# Designing a minibinder for an Acinetobacter NlpE domain

The binder covers a surface of strands and loops where tyrosines and isoleucines lie among many lysines. That surface belongs to our target, an NlpE N-terminal domain-containing protein from Acinetobacter.

Target sequence: MNNKICALSIAVISLLSLQPTYSYAMDINHKPILDTNHTAENSLDWFGEYIGTQTCKNCRSIETTLILNENKTYRLKETYIYANNHKKTIVSKGNFKFNTEHTSIITLNIYGKKRLFFIGENTATPLNTKGKNIKGATALKKMS

Starting minibinder, 85 residues: QLESFSREEFLSLFESFLDQFSEGEEDDEEYETGKPINVNGITISAENVALMPRLFFYLMTGEDEDEEEEAEKLIEELIRRLKQQ

The two are predicted to dock like this:
């Protein structure tokens, strides 16, 4: 059986997998729960442009620009870089909100798939759909 | 005969969709899902169009077994829906 769903030729030469292996100082923004007045939304300068690289399951990497606007809209530009150096750029736009239970996490809904980011000081870190860290992920850094 | 919209044929169709999917990056960058599209001579109805980008994002950004399972369910659903066209 040929298990190449992603072996569609768009996937697949993980030999050139240039995973970002930078283990980074975690943005452990686990501020004391006692301080509900210091949420990311009201305490951080979160609107702006975040740039960085995301891990990619079936490509080499995803160059990423995430813009968060003060009116709670976003623009997410992702350039998927494949092992053969082909690139595909996809832009998504919409509204986001800060989660009420995990107040540093924002949720985007892109074609029905939730995309979560942890908002820290000048950082936006991608999370999986369960709100957990992604192995090998690094934070997007706010540029302005 | 009957068939035969196989998994391999769907994956080939999906690959061709991806080539079109990234073409809308200029001023109106978000992919429009309210109208049918044609990919390799196959029309994908408006009601099915949004599922194609969703599958792409599960395949590229999914990180665990549950997300892989969602991708497989979506493939099966898309094959079923496209056979009905």
């Amino acid at each position: 059986m040929n298990n190449k769903i992603c072996a569609l030729s768009i996937a697949v030469i993980s030999l050139l997998s240039l995973q970002p292996t930078y283990s980074y100082a975690m943005d452990i923004n686990h501020k004391p729960i006692l301080d509900t007045n210091h949420t990311a939304e009201n305490s951080l300068d979160w609107f702006g442009e975040y740039i960085g690289t995301q891990t990619c399951k079936n490509c080499r990497s995803i160059e990423t620009t995430l813009i968060l606007n003060e009116n709670k809209t976003y623009r997410l530009k992702e350039t998927y870089i494949y092992a053969n150096n082909h690139k595909k750029t996809i832009v998504s736009k919409g509204n986001f909100k800060f989660n009420t239970e995990h107040t540093s996490i924002i949720t985007l809904n892109i074609y029905g798939k939730k995309r979560l980011f942890f908002i820290g000081e000048n950082t936006a870190t991608p999370l999986n759909t369960k709100g957990k860290n992604i192995k090998g992920a690094t934070a997007l850094k706010k540029m302005s | 005969q009957l068939e035969s919209f196989s998994r391999e044929e769907f994956l080939s169709l999906f690959e061709s969709f991806l080539d079109q999917f990234s073409e809308g990056e200029e001023d109106d960058e978000e992919y429009e899902t309210g109208k049918p599209i044609n990919v390799n001579g196959i029309t994908i109805s408006a009601e099915n169009v949004a599922l194609m980008p969703r599958l792409f994002f599960y395949l590229m950004t999914g990180e665990d077994e549950d997300e892989e399972e969602e991708a497989e369910k979506l493939i099966e659903e898309l094959i079923r829906r496209l056979k009905q066209q």

Every structure and binding effect here is computed, and none is measured. Each round edits the best design so far, and edits carry forward only where noted.

## The binder's first helix

Problem: Binder E15 grazes target L8. What follows from E to F at position 15?

Solution: The edit is predicted to destabilize the complex. The binder shifts and F15 finds no steady partner, so a greasy ring may be left exposed to water.

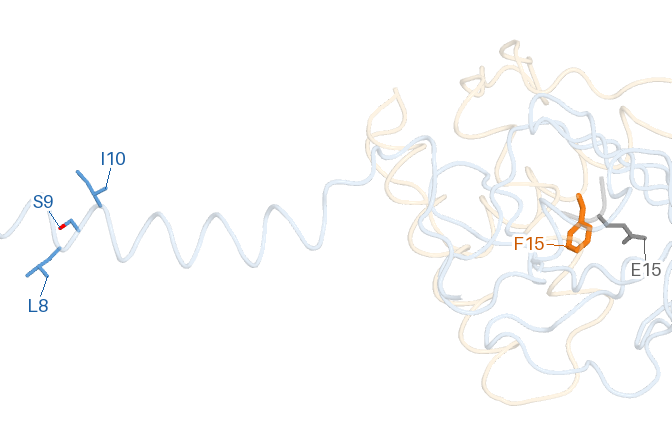
E to F at position 15, with the old side chain gray, the new one orange, and target L8, S9 and I10 blue. Each close-up shows one of several predicted models, with close polar atoms joined by dashes; a bond that most other predictions lack is treated as absent in the text.

Problem: Binder L11 rests against target L8. How does L to F at position 11 fare?

Solution: Predicted stability hardly changes. The pose moves, F11 has no lasting contact, and binder F57 meets target Y80, perhaps offsetting the loss.

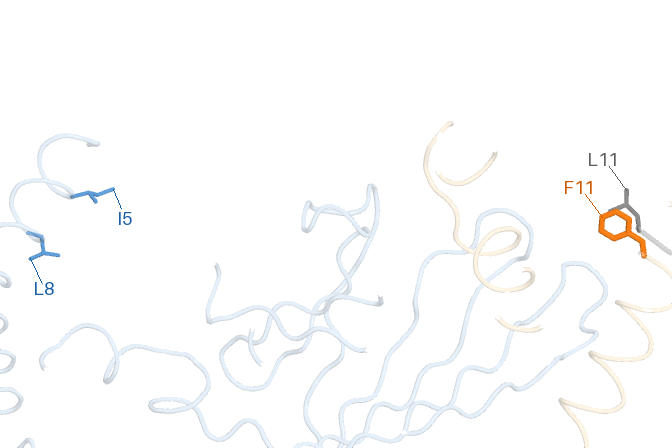
L to F at position 11, with target I5 and L8.

## The second helix

Problem: The backbone of binder L59 hydrogen-bonds to target N58. What does L to F at position 59 do?

Solution: It is predicted to destabilize the complex. The bond survives, but the binder shifts, gaining contacts elsewhere while its E68 loses a salt bridge to target K57. The ring may fit this helix end less well.

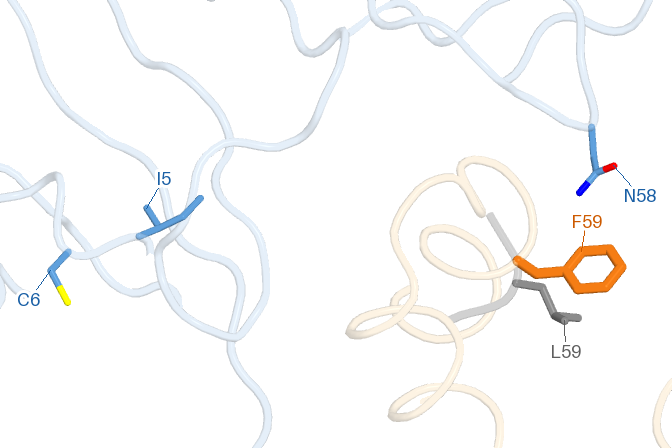
L to F at position 59, with target I5, C6 and N58.

Problem: Binder M60 nestles among target C56, N58, Y80 and Y82, and shares a backbone hydrogen bond with target K57. What about M to Q at position 60?

Solution: This is predicted to destabilize the complex greatly, and no reliable pose emerges. Glutamine has similar length, but its polar amide probably suits this aromatic, sulfur-containing pocket poorly.

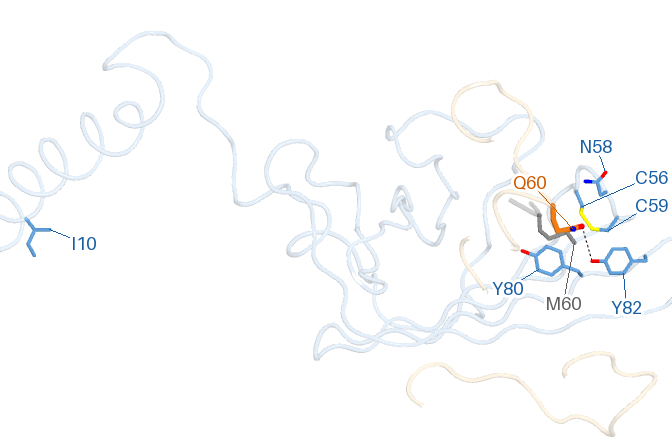
M to Q at position 60, with target C56, N58, Y80 and Y82.

Problem: Return to binder L59 and its backbone bond to target N58. What happens with L to A at position 59?

Solution: A large destabilization is predicted, with the binder's placement uncertain. Alanine offers the same backbone atoms, so leucine's side chain may be what holds them in position.

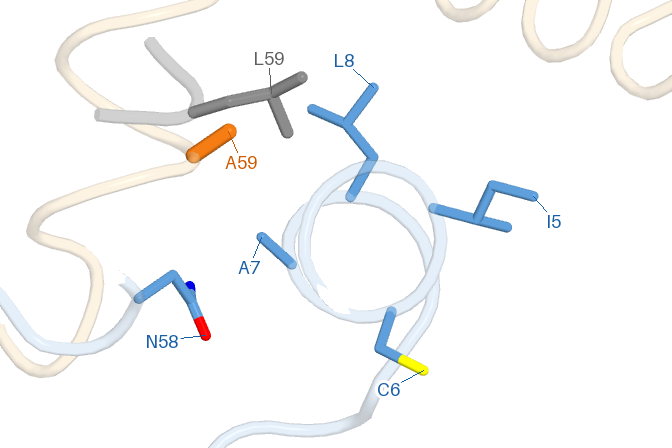
L to A at position 59, with target C6, L8 and N58.

Problem: Binder Y58 lies against target K113. What would you expect from Y to H at position 58?

Solution: Histidine is predicted to destabilize the complex. It only brushes target T129, and its smaller ring probably offers less surface for lysine's long carbon chain.

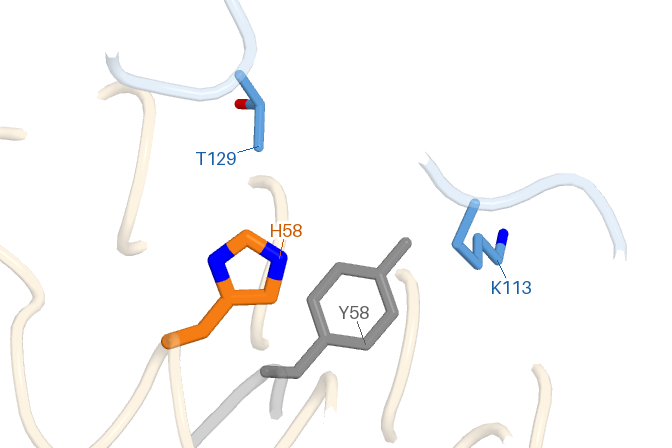
Y to H at position 58, with target K113 and T129.

Problem: Binder T61 hydrogen-bonds to target K113. Where does T to L at position 61 lead?

Solution: The edit is predicted to stabilize the complex and is kept. L61 leans on target R115, binder F57 reaches target K113, and binder E63 forms salt bridges with both. Leucine plausibly covers arginine's carbon stem while leaving its charged tip free to pair.

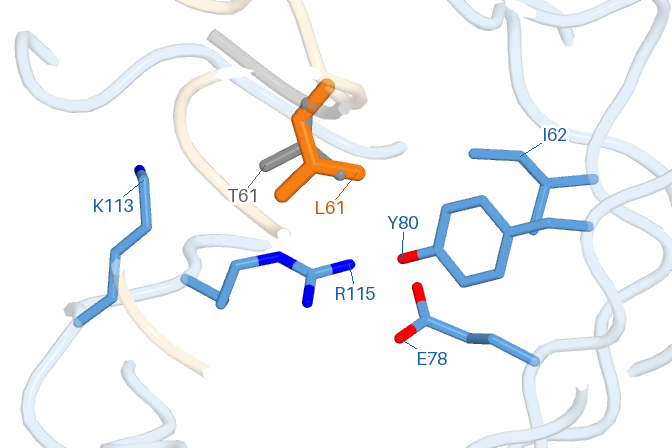
T to L at position 61, with target Y80, K113 and R115.

Problem: Binder F56 sits against target Y80. What comes of F to Y at position 56?

Solution: Tyrosine is predicted to destabilize the complex severely, leaving no trustworthy pose. Its hydroxyl may be buried without a hydrogen-bond partner.

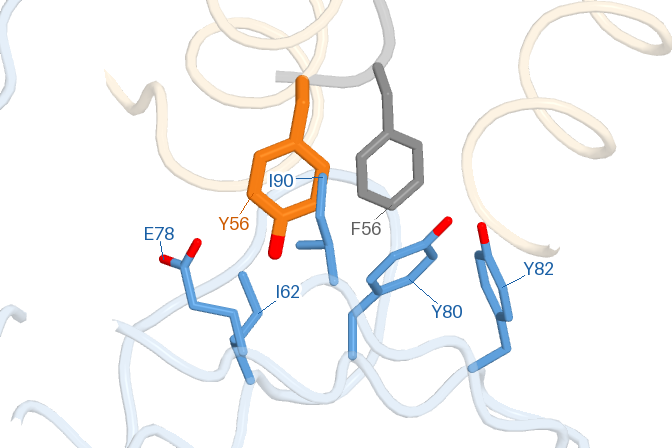
F to Y at position 56, with target E78, Y80, Y82 and I90.

Problem: Binder E25, in a loop, has no steady contact, while binder F56 touches target Y80. What if E to D at position 25 accompanies F to Y at position 56?

Solution: The pair is predicted to destabilize the complex greatly, and the binder cannot be placed reliably. Tyrosine did this alone, making it the likely cause.

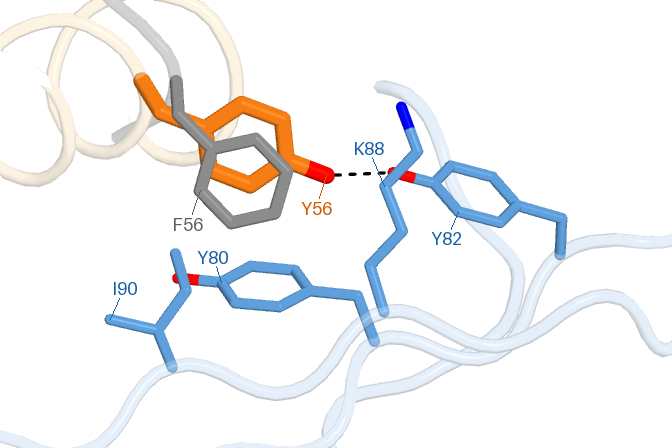
F to Y at position 56, with target Y80, Y82, K88 and I90.

Problem: Binder F57 contacts target I90, I110, Y111 and K113. How about F to Y at position 57?

Solution: The complex is predicted to be about as stable. In a shifted pose, Y57 keeps all those partners except I90, and binder E63 loses its salt bridges. This site may have more room for a hydroxyl, but F57 stays.

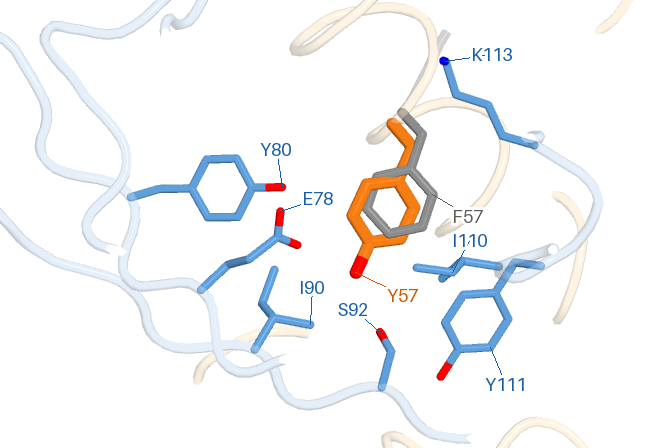
F to Y at position 57, with target I90, I110, Y111 and K113.

## The long loop and its flanking helices

Problem: Binder E29 skims target V91. What does E to W at position 29 bring?

Solution: Little changes in predicted stability. Binder E30 gains a salt bridge to target K93, but W29 still only skims V91, suggesting that its ring buries little surface.

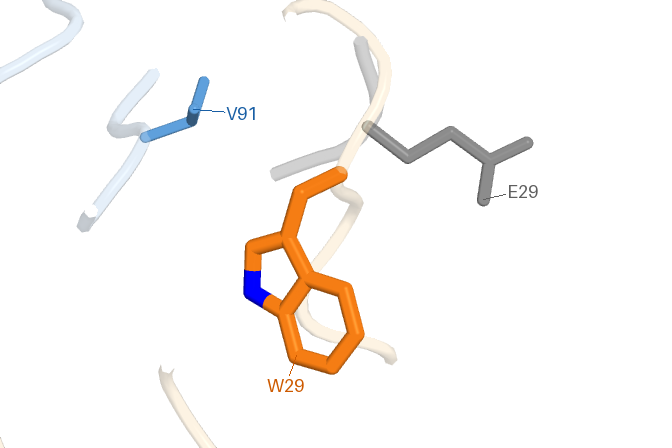
E to W at position 29, with target V91.

Problem: Binder S22, in the first helix, lightly touches target K88 and T89. What follows from S to A at position 22?

Solution: Alanine is predicted to stabilize the complex and joins the best design so far. It settles against target K88 and I90, while binder E30 gains contacts with target S92 and the K93 backbone. A small, nonpolar, helix-favoring residue probably suits this close approach.

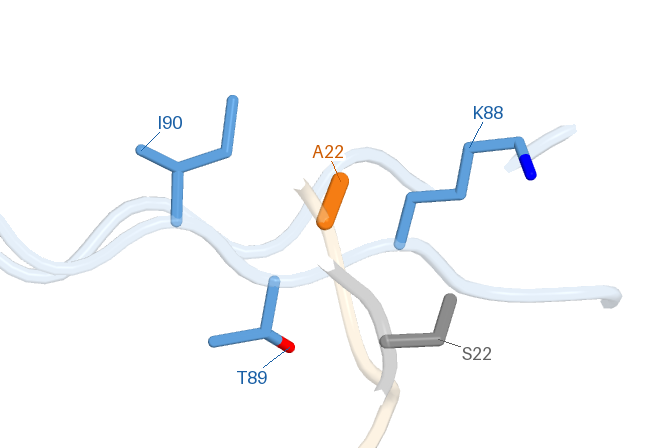
S to A at position 22, with target K88, T89 and I90.

Problem: Binder E15 now has no steady partner, and binder P53 rests on target Y111. What happens with E to Q at position 15 plus P to V at position 53?

Solution: Together they are predicted to stabilize the complex, and both carry forward. Q15 grazes target K88, and V53 stays on Y111. Binder L18, A22 and E26 gain contacts with target K88, T89 and K77 respectively, while binder E30 and Y31 lose hydrogen bonds. Replacing proline may regularize the second helix, but neither edit can be credited alone.

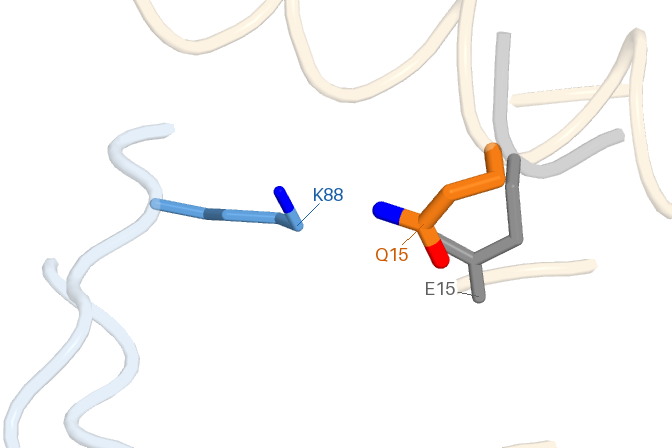
E to Q at position 15, with target K88.

Problem: Binder R54 hydrogen-bonds to the backbone of target Y111 and lies along target G112 and K113. What does R to E at position 54 do?

Solution: The reversal is predicted to destabilize the complex sharply. E54 scarcely reaches K113, and binder E26 and E63 lose their salt bridges, although binder D64 gains one. Even near lysines, glutamate apparently cannot replace arginine's reach and hydrogen-bond donors.

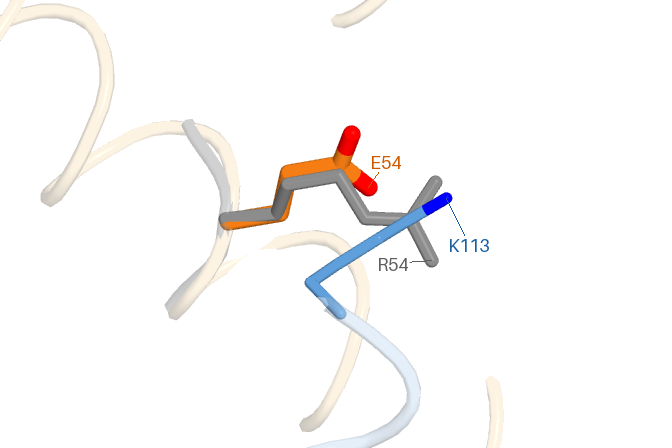
R to E at position 54, with target K113.

## The acidic loops and the second helix's tip

Problem: Binder D64 touches and hydrogen-bonds to target T129. How does D to E at position 64 fare?

Solution: Predicted stability holds level. E64 only brushes target N128, T129 and K130, while binder G24 and E25 gain contacts with target T89 and K87, possibly compensating.

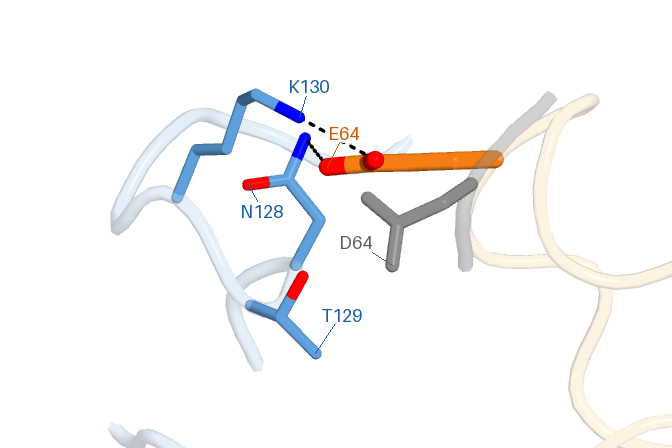
D to E at position 64, with target N128, T129 and K130.

Problem: Binder L59 still bonds through its backbone to target N58. What about L to P at position 59?

Solution: Proline is predicted to destabilize the complex heavily, with no dependable pose. It lacks a backbone NH and may distort the helix, besides removing the leucine shape that phenylalanine and alanine also seem unable to replace.

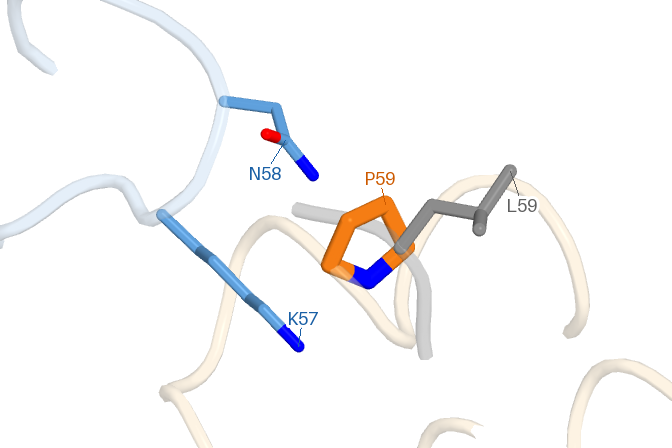
L to P at position 59, overlaid on the earlier pose, with target K57 and N58.

Problem: Binder E3 has no lasting contact, and binder E25 grazes target T89. What comes of E to K at position 3 with E to D at position 25?

Solution: The pair is predicted to leave stability much the same. Neither new residue engages the target steadily, which probably explains it.

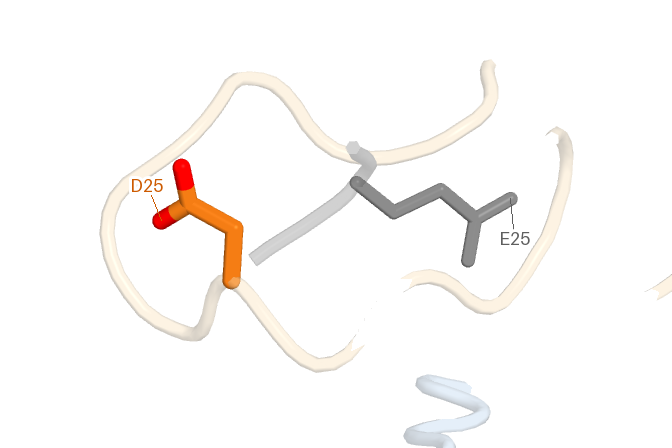
E to D at position 25, with no target residue near enough to draw.

Problem: With binder E25 again grazing target T89, what does E to D at position 25 do alone?

Solution: No appreciable change in stability is predicted. Yet D25 forms a salt bridge with target K87 and a backbone hydrogen bond to target K77, and binder G24 bonds to target T89. These added contacts do not explain the flat result.

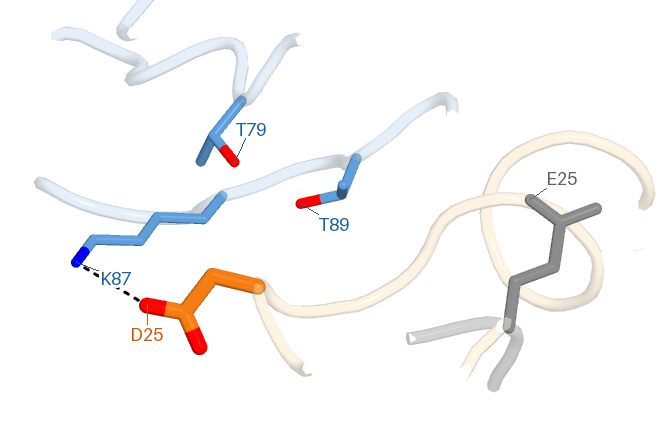
E to D at position 25, with target T79, K87 and T89.

## The whole interface

The best design overall combines T to L at position 61, S to A at position 22, E to Q at position 15 and P to V at position 53. Together they are predicted to stabilize the complex greatly relative to the start, with a confidently modelled interface.

Final sequence: QLESFSREEFLSLFQSFLDQFAEGEEDDEEYETGKPINVNGITISAENVALMVRLFFYLMLGEDEDEEEEAEKLIEELIRRLKQQ

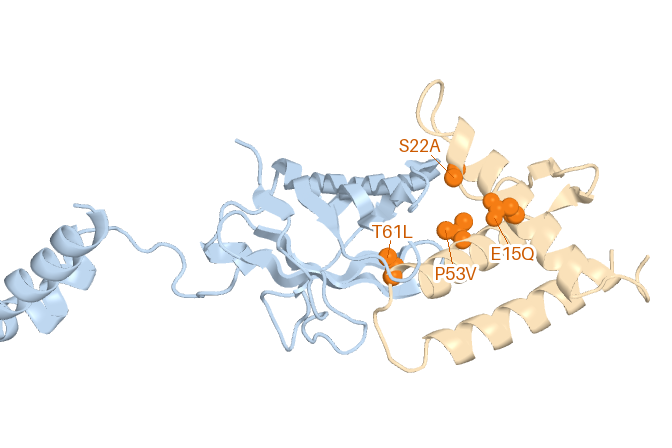
The final complex, with the target pale blue, the binder pale orange and the changed side chains as orange spheres.

What does this target want? The predictions favor a largely hydrophobic second helix: binder F56 against target Y80 and I90, an aromatic ring at position 57 against target I110, and binder M60 in the pocket by target Y80 and Y82. They favor leucine at positions 59 and 61, tyrosine at 58 along target K113, and arginine at 54 to reach the target backbone. Around this core, they prefer alanine at 22 and the binder pair Q15 and V53, with acidic residues meeting the target's lysines.

The predictions argue against added polarity at binder positions 56 and 60, an acid at 54, histidine at 58, phenylalanine at 15, and replacing leucine at 59. The loop edits tried make little predicted difference on their own, even when they add contacts.